Client: The target is a DUF2442 domain-containing protein from Gammaproteobacteria, possibly just one domain of it: MKLKCFEHLEGYRFMLTFENGEIKQADLQELIGAYVAPDALSTARINPEWECLEFNDGMVDIEPKTLYRYATAAESRQAA
The starting binder is an antibody Fv: VH: QVQLVQSGAEVRKPGASVTVSCKTSGYTFTDYAIVWVRQAPGQGLEWMGVILPKYDAPYFAQKFKGRVTLTRDTSTSTVFMELSSLRSDDTAIYYCARESDSISEGSAPGAFDFWGQGTLVTVSS VL: DIVMTQSPLSLPVTPGEAASISCRSSQSVLWSPDLYVLDWYLQKPGQSPQLLIYLASNRDTGVPHRFSGSGSGTEFTLKISRVEAEDVGVYYCMQSLQRPTFGQGTKVEIK

Co-folded model of the target and the binder:
Amino acid sequence: MKLKCFEHLEGYRFMLTFENGEIKQADLQELIGAYVAPDALSTARINPEWECLEFNDGMVDIEPKTLYRYATAAESRQAA
Amino acid sequence: QVQLVQSGAEVRKPGASVTVSCKTSGYTFTDYAIVWVRQAPGQGLEWMGVILPKYDAPYFAQKFKGRVTLTRDTSTSTVFMELSSLRSDDTAIYYCARESDSISEGSAPGAFDFWGQGTLVTVSS
Amino acid sequence: DIVMTQSPLSLPVTPGEAASISCRSSQSVLWSPDLYVLDWYLQKPGQSPQLLIYLASNRDTGVPHRFSGSGSGTEFTLKISRVEAEDVGVYYCMQSLQRPTFGQGTKVEIK
């Protein structure tokens, strides 16, 4: 499940749009917080070859399937 | 007590792959990331990557992207590192280590507070 | 990558004397105000590395008080107030602001 686009909200929160049309809001702190400093969050972009979310010019990149599962699990916890 | 126990020494030929396991005990497996660090003979330490077992989420040093796979089995509290397309300069001791949760403010990275005993991987023709 | 430079690379000491190891980073390793992600490890002969100091100045559990860390910005120091025979080995600094990188190591030996 590849990432189509994203919007950086505040802190580690992102709005993620996947290629299947699903849109998920997720706090990425537990996933990337130890590896992406707050000042580096503005480096977020989609890698053009792999269509993954990356930070720090690709030093930190997140496999799309991992991001999708994480965002889906975060959504379920919020709904509960 | 926290322990990380690694699988035994391996010998491989160039072009092959190797998998090193790291079995953890004494703590909640999914609460801590596991890093991999290697040390070539007579050399210093080189960080290879990390896996967050809770999310099956790996991150790699650029040098190793495409050749390293990190996986985990939560039922056995074990992390696996596979290095493919081996070269003679991959000969090293490979360590797993637990990334501590010692930083109380922000999401700053932890130090490596517990280490496995190391696994010698020898790549020779 | 952030380059970590240690000095000296070899440090022969007499037991009971103090030792000091310097670590310089190619850029600041500041994560947040007054929080430097700079750690120190000791690798004793034939052993795995062990954590000594985290966040520049905090001793890990069980580390003797003769070990102390200090520094800020790009310059950090590990001090051993009175070297003991068990302190021999190679000391590494590491930064984790970005992809973790280690210094070259400082080999401490009894002379």
What does the site look like?

Consultant: It centres on the target's Gln29 to Pro38, a stretch of helix and loop, along with the strand from Met59 to Ile62 and helical Tyr70. Target residues take no prefix; H: and L: mark the antibody's heavy and light chains, each numbered sequentially. CDR-H2 lies against Glu30, Leu31 and Tyr35, CDR-H3 meets Ala34 and Tyr35, and CDR-L1 covers the stretch from Ala34 to Pro38. All structures and outcomes here are computed by a model, not measured.

Client: The first round changes H: alanine 57 to glycine and L: leucine 97 to tyrosine. How does it fare?

Consultant: The modelled interface deteriorates sharply. L:Leu97 only grazes the target's Ala37, whereas the tyrosine rests against it and hydrogen-bonds to Asp39. H:Gly57 loses the alanine's faint contact with Leu31. Glycine may loosen CDR-H2, but the contacts do not explain so large a setback.

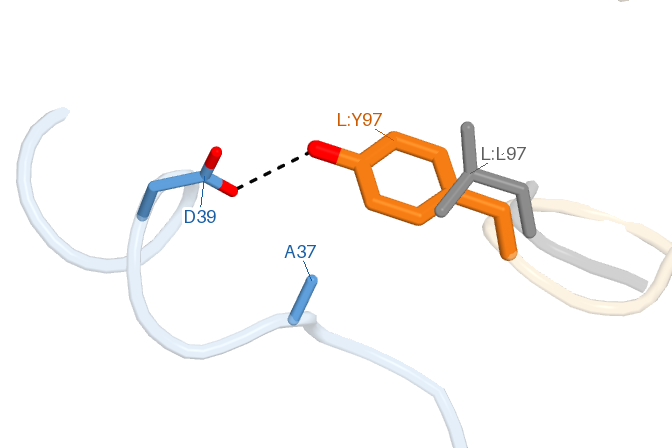
L: leucine 97 to tyrosine beside Ala37 and Asp39, with the old side chain gray, the new one orange and target residues blue. The close-ups each come from a single predicted structure, whose polar contacts are dashed; only those that persist from model to model count as bonds in the text.

Client: What about H: leucine 52 to tyrosine with L: tryptophan 31 to proline?

Consultant: This comes out far behind in the prediction, with no reliable binding arrangement. H:Leu52 originally nestles against the target's Leu31 and Tyr35, while L:Trp31 covers Ala34, Val36, Ala37 and Pro38. Either change could disrupt a hydrophobic patch.

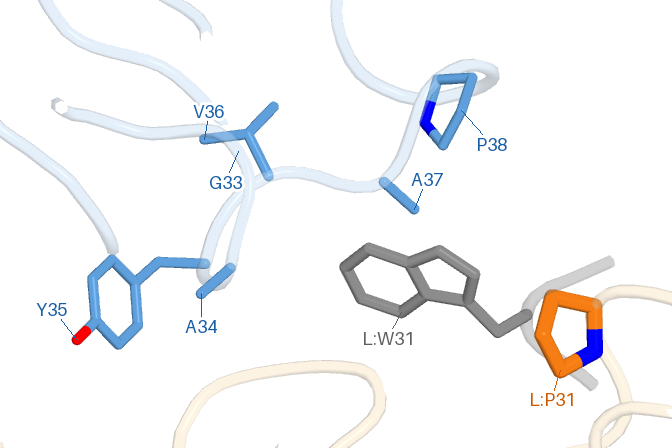
L: tryptophan 31 to proline, overlaid on the earlier pose, near the target's Gly33 to Pro38.

Client: And H: tyrosine 55 to lysine with H: proline 109 to glycine?

Consultant: The pair is expected to hurt badly, and the model cannot place the antibody confidently. H:Tyr55 ordinarily hydrogen-bonds to the target's Glu30 and lies against it, Leu31 and Tyr70; H:Pro109 rests on Ala34. Both rings give way to flexible residues, so blame cannot be divided.

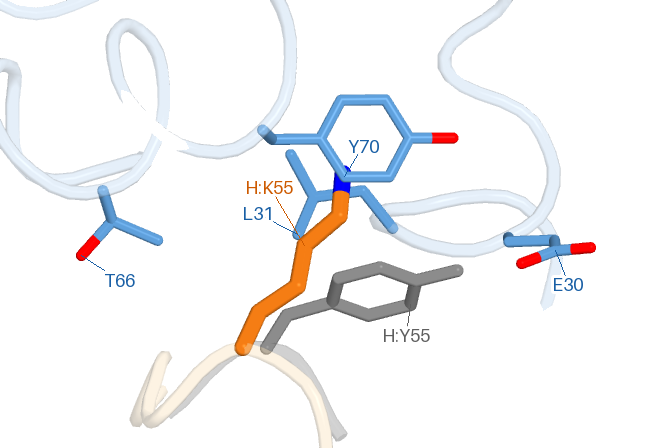
H: tyrosine 55 to lysine, overlaid on the earlier pose, with the target's Glu30, Leu31, Thr66 and Tyr70.

Client: Next is H: valine 50 to lysine with H: serine 107 to aspartate.

Consultant: That design is much less likely to bind, by the model, and its placement is uncertain. H:Val50 sits against the target's Tyr35, and H:Ser107 just brushes Gly33. Burying a charge beside Tyr35 is plausibly costly, though the aspartate could contribute.

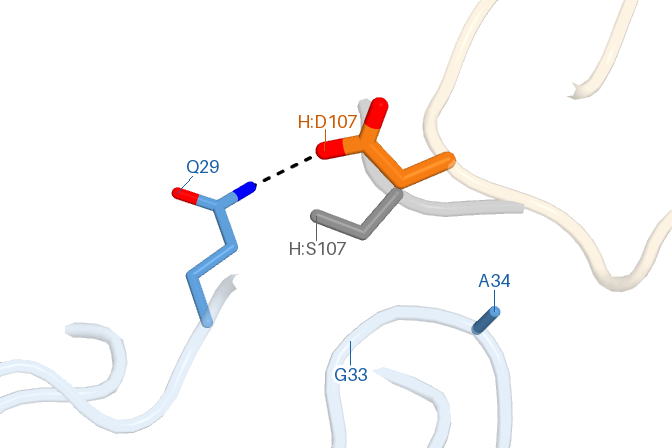
H: serine 107 to aspartate near the target's Gln29, Gly33 and Ala34.

Client: What does L: tryptophan 31 to aspartate do alone?

Consultant: It comes out far behind in the prediction, without a dependable pose. The target's Ala34, Val36, Ala37 and Pro38 offer a nonpolar surface, which probably suits a broad ring much better than a small carboxylate that needs water.

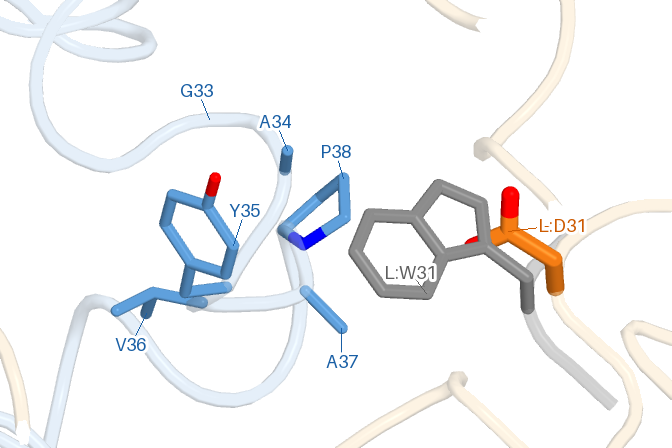
L: tryptophan 31 to aspartate, overlaid on the earlier pose, facing the target's Gly33 to Pro38.

Client: And L: tryptophan 31 to phenylalanine?

Consultant: This too is expected to hurt greatly, and no trustworthy pose emerges. An aromatic ring is evidently not enough. Covering that patch seems to require the size or shape of tryptophan's double ring.

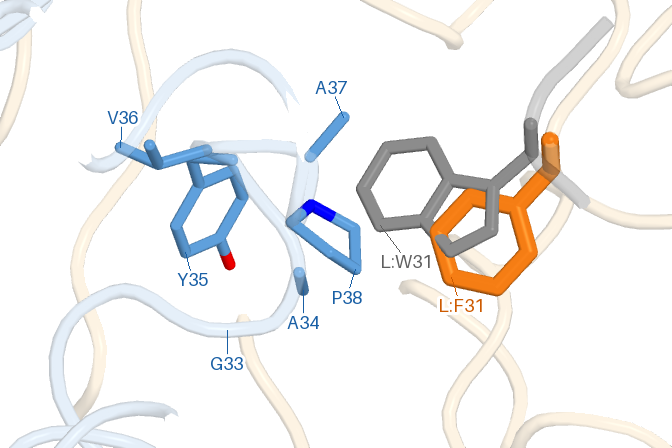
L: tryptophan 31 to phenylalanine, overlaid on the earlier pose, beside the target's Gly33 to Pro38.

Client: Suppose H: alanine 57 to proline accompanies L: tryptophan 31 to phenylalanine.

Consultant: The modelled interface deteriorates severely, again with no settled arrangement. H:Ala57 has only glancing contact with the target's Leu31 and Thr66. Since the phenylalanine alone produces a similar result, this says little about the proline.

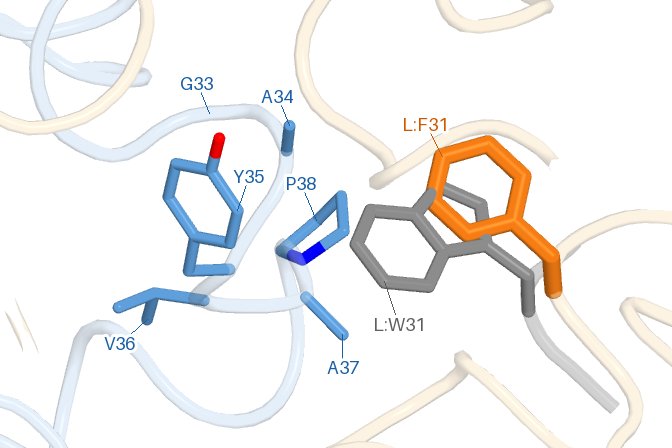
L: tryptophan 31 to phenylalanine in this paired variant, overlaid on the earlier pose, with the target's Gly33 to Pro38.

Client: How about H: leucine 52 to proline with H: tyrosine 55 to lysine?

Consultant: By the model, binding is far less likely, and the pose is unresolved. Both original side chains lean on the target's Leu31, so replacing them together probably dismantles much of CDR-H2's hydrophobic grip. Proline may also distort the backbone.

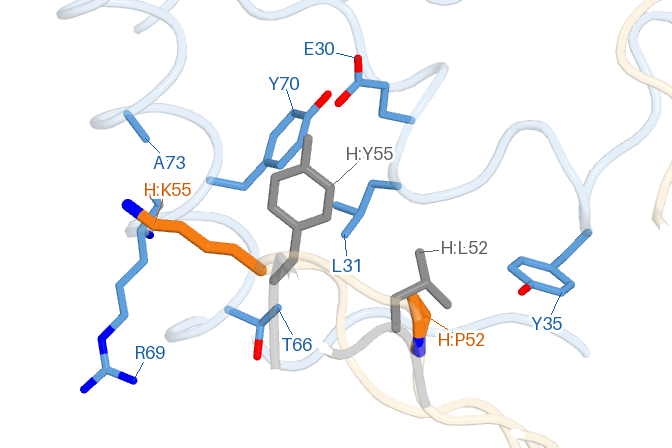
H: leucine 52 to proline and H: tyrosine 55 to lysine, overlaid on the earlier pose, near the target's Glu30, Leu31, Tyr35 and Tyr70.

Client: What happens with just H: tyrosine 55 to arginine?

Consultant: The prediction puts it far behind, with no convincing placement. Arginine could in principle pair with the target's Glu30, but tyrosine both hydrogen-bonds there and fits against Leu31 and Tyr70. Positive charge apparently cannot replace that combination, which also fits the lysine variants.

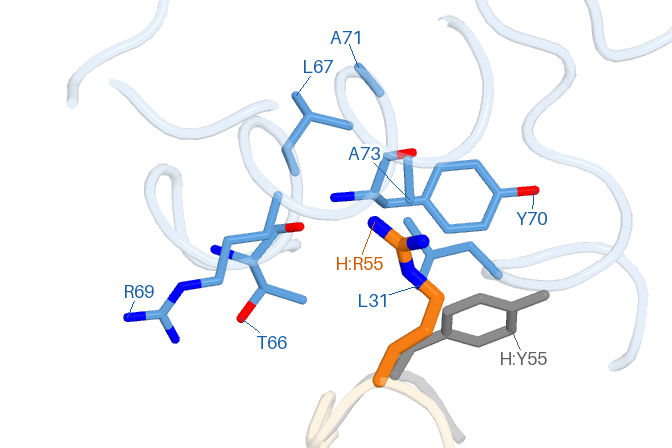
H: tyrosine 55 to arginine, overlaid on the earlier pose, near the target's Leu31, Thr66, Arg69 and Tyr70.

Client: The next round changes H: aspartate 101 to proline and H: glycine 110 to asparagine.

Consultant: The modelled interface improves, and both edits carry forward as the best design so far. Neither original residue touches the target steadily. H:Asn110 now hydrogen-bonds to the backbone of Ala34, while H:Pro101 makes no lasting contact but may stiffen CDR-H3. Either could account for the gain.

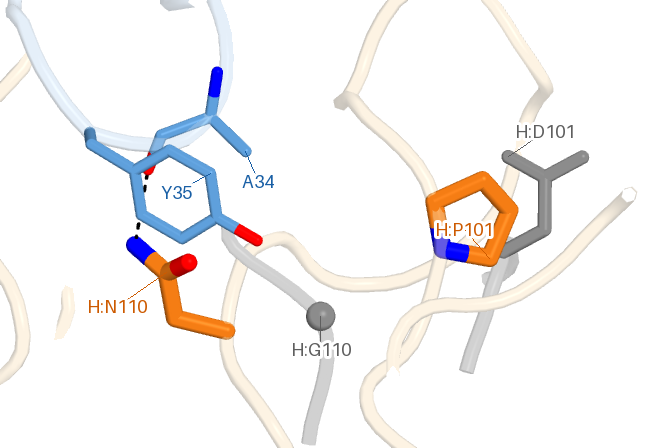
H: glycine 110 to asparagine and H: aspartate 101 to proline, with the target's Ala34 and Tyr35.

Client: On that background, what about H: glycine 106 to proline with L: aspartate 34 to glycine?

Consultant: This pair comes out ahead in the prediction and joins the best design so far. H:Pro106 rests against the target's Gln29, where glycine has no stable contact, and may restrain the loop. L: position 34 makes no steady contact with either residue, so any effect there is presumably indirect. The two contributions cannot be separated.

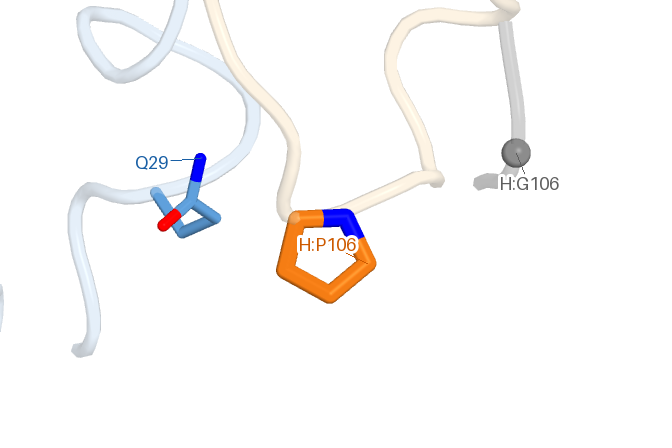
H: glycine 106 to proline beside the target's Gln29, with the old binder overlaid on the new pose.

Client: And L: tryptophan 31 to arginine?

Consultant: The modelled interface deteriorates greatly. Tryptophan by now covers the target's Gly33 too; arginine trades the whole patch for a hydrogen bond to Ala34's backbone. H:Leu52 and H:Glu99 stop packing against Tyr35, and H:Tyr55 against Leu31. New contacts, from L:Arg99 to Met59 and H:Tyr59 to Leu31, apparently cannot compensate.

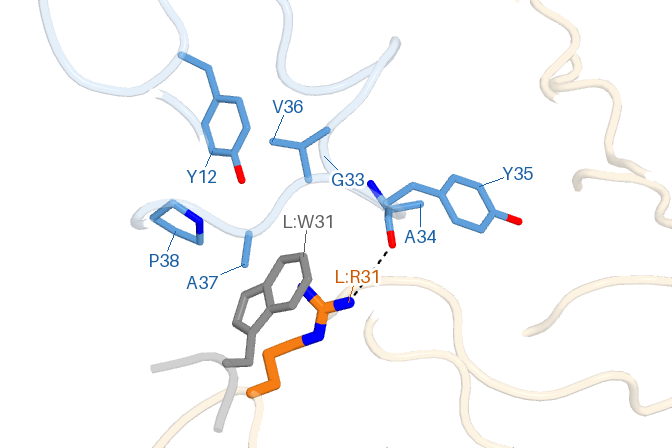
L: tryptophan 31 to arginine, with the target's Tyr12 and Gly33 to Pro38.

Client: What about H: tyrosine 59 to serine?

Consultant: It is expected to hurt considerably. The tyrosine hydrogen-bonds to the backbone of the target's Leu31 and lies across Tyr35, Val60 and Asp61. Serine merely skims Met59 and Asp61, although L:Arg99 gains contact with Met59. Serine keeps a hydroxyl but seems too short to deliver it or fill the space.

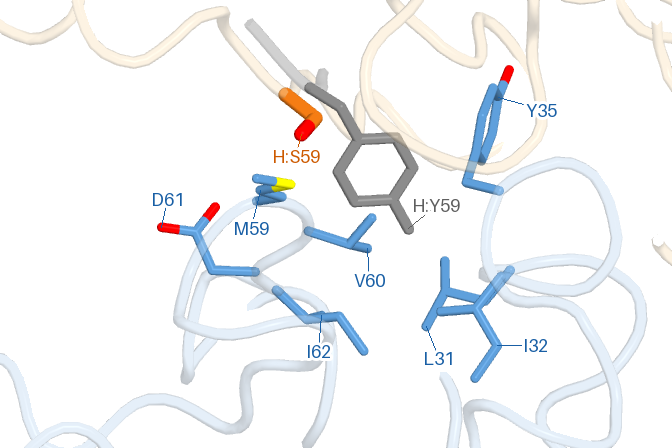
H: tyrosine 59 to serine among the target's Leu31, Tyr35 and Met59 to Ile62.

Client: And H: leucine 52 to alanine?

Consultant: The result is far less likely to bind, by the model, and lacks a credible pose. Alanine probably cannot bridge the target's Leu31 and Tyr35 as leucine does. The tyrosine and proline variants are consistent with a need for a close fit, though both carry other edits.

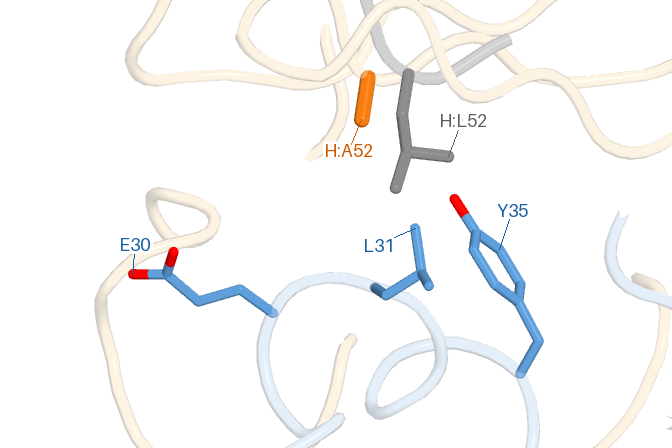
H: leucine 52 to alanine near the target's Glu30, Leu31 and Tyr35.

Client: How do H: valine 50 to tryptophan and H: proline 58 to threonine fare?

Consultant: They come out far behind in the prediction. H:Trp50 reaches the target's Ala34 as well as Tyr35, but H:Leu52 and H:Tyr59 lose Tyr35, and H:Tyr55 loses Leu31. H:Lys54 ends up near the like-charged Arg77, while L:Arg99 picks up Met59. H:Thr58 only grazes Asp61, like the proline. Crowding by tryptophan is plausible, but not isolated.

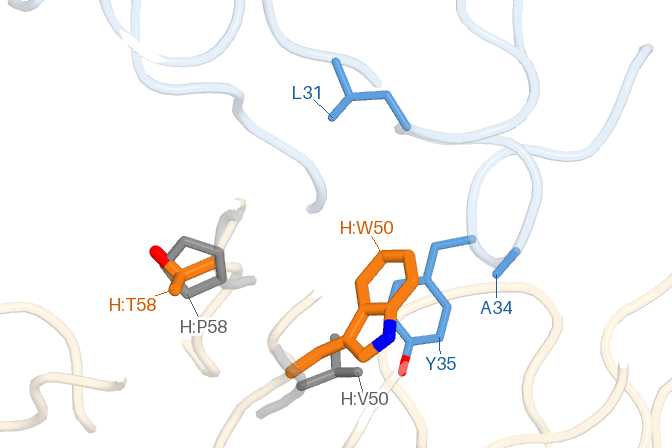
H: valine 50 to tryptophan and H: proline 58 to threonine, with the target's Leu31, Ala34 and Tyr35.

Client: What about L: tryptophan 31 to arginine with L: leucine 97 to glutamate?

Consultant: Together they are expected to hurt badly. L:Arg31 holds no steady target contact, and L:Glu97 brushes only Ala37, where leucine also brushes Tyr35. H:Glu99 no longer packs against Tyr35, and L:Arg99 replaces L:Gln98 against Met59. Losing the tryptophan is probably explanation enough.

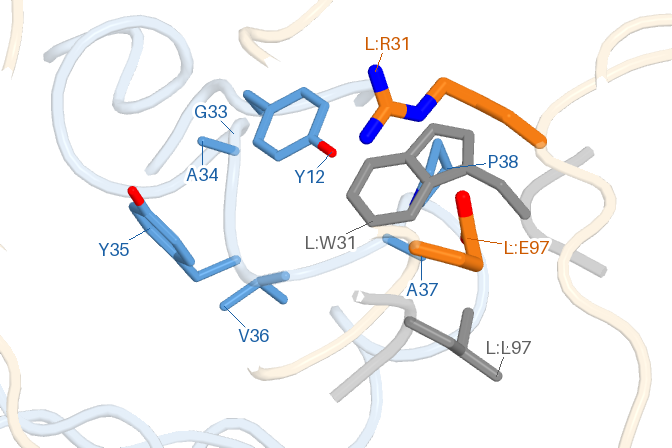
L: tryptophan 31 to arginine and L: leucine 97 to glutamate, with the target's Tyr12 and Gly33 to Pro38.

Client: And H: proline 58 to arginine?

Consultant: The modelled interface improves, so the edit is kept. Proline scarcely reaches the target's Asp61, whereas arginine forms a salt bridge with Glu63. H:Ile103 also settles against Glu30. The long, positive side chain seems to suit this acidic edge, adding a partner without displacing the hydrophobic core.

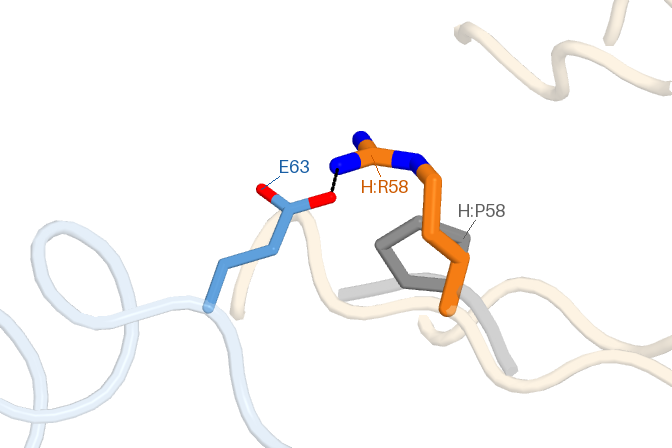
H: proline 58 to arginine beside the target's Glu63.

Client: Which design is best overall?

Consultant: That one, carrying H:Arg58, H:Pro101, H:Pro106, H:Asn110 and L:Gly34. It comes out far ahead of the start in the prediction, with a confidently modelled interface. Its sequence is: VH: QVQLVQSGAEVRKPGASVTVSCKTSGYTFTDYAIVWVRQAPGQGLEWMGVILPKYDARYFAQKFKGRVTLTRDTSTSTVFMELSSLRSDDTAIYYCARESPSISEPSAPNAFDFWGQGTLVTVSS VL: DIVMTQSPLSLPVTPGEAASISCRSSQSVLWSPGLYVLDWYLQKPGQSPQLLIYLASNRDTGVPHRFSGSGSGTEFTLKISRVEAEDVGVYYCMQSLQRPTFGQGTKVEIK

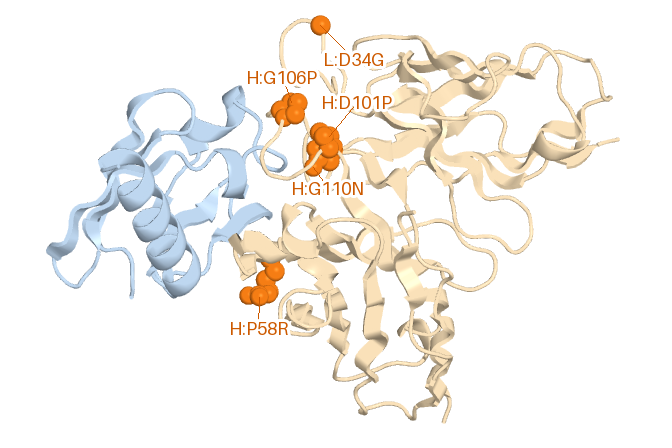
The whole final complex, with the target pale blue, the binder pale orange and side chains that differ from the start as orange spheres.

Client: So what does this target want from a binder?

Consultant: The predictions favor preserving the hydrophobic core and building around it. The target's Gly33 to Pro38 stretch wants tryptophan at L:31. Leu31 and Tyr35 want leucine at H:52, and tyrosines at H:55 and H:59 that combine packing with hydrogen bonds. Tyr35 also rests against compact H:Val50 and hydrogen-bonds to H:Glu99.

Around the edge, the model pairs positive side chains with target acids: H:Lys54 with Glu30, H:Lys65 with Asp61 and H:Arg58 with Glu63. Only the last is tested by an edit. The CDR-H3 prolines and H:Asn110 belong to favored pairs, but the contacts of H:Pro106 and H:Asn110 are not among the final model's main ones, so loop shape may matter more.

The predictions argue against shrinking the core side chains or swapping them for charges, even where a new hydrogen bond appears, and, less firmly, against extra bulk at H:50 or H:52.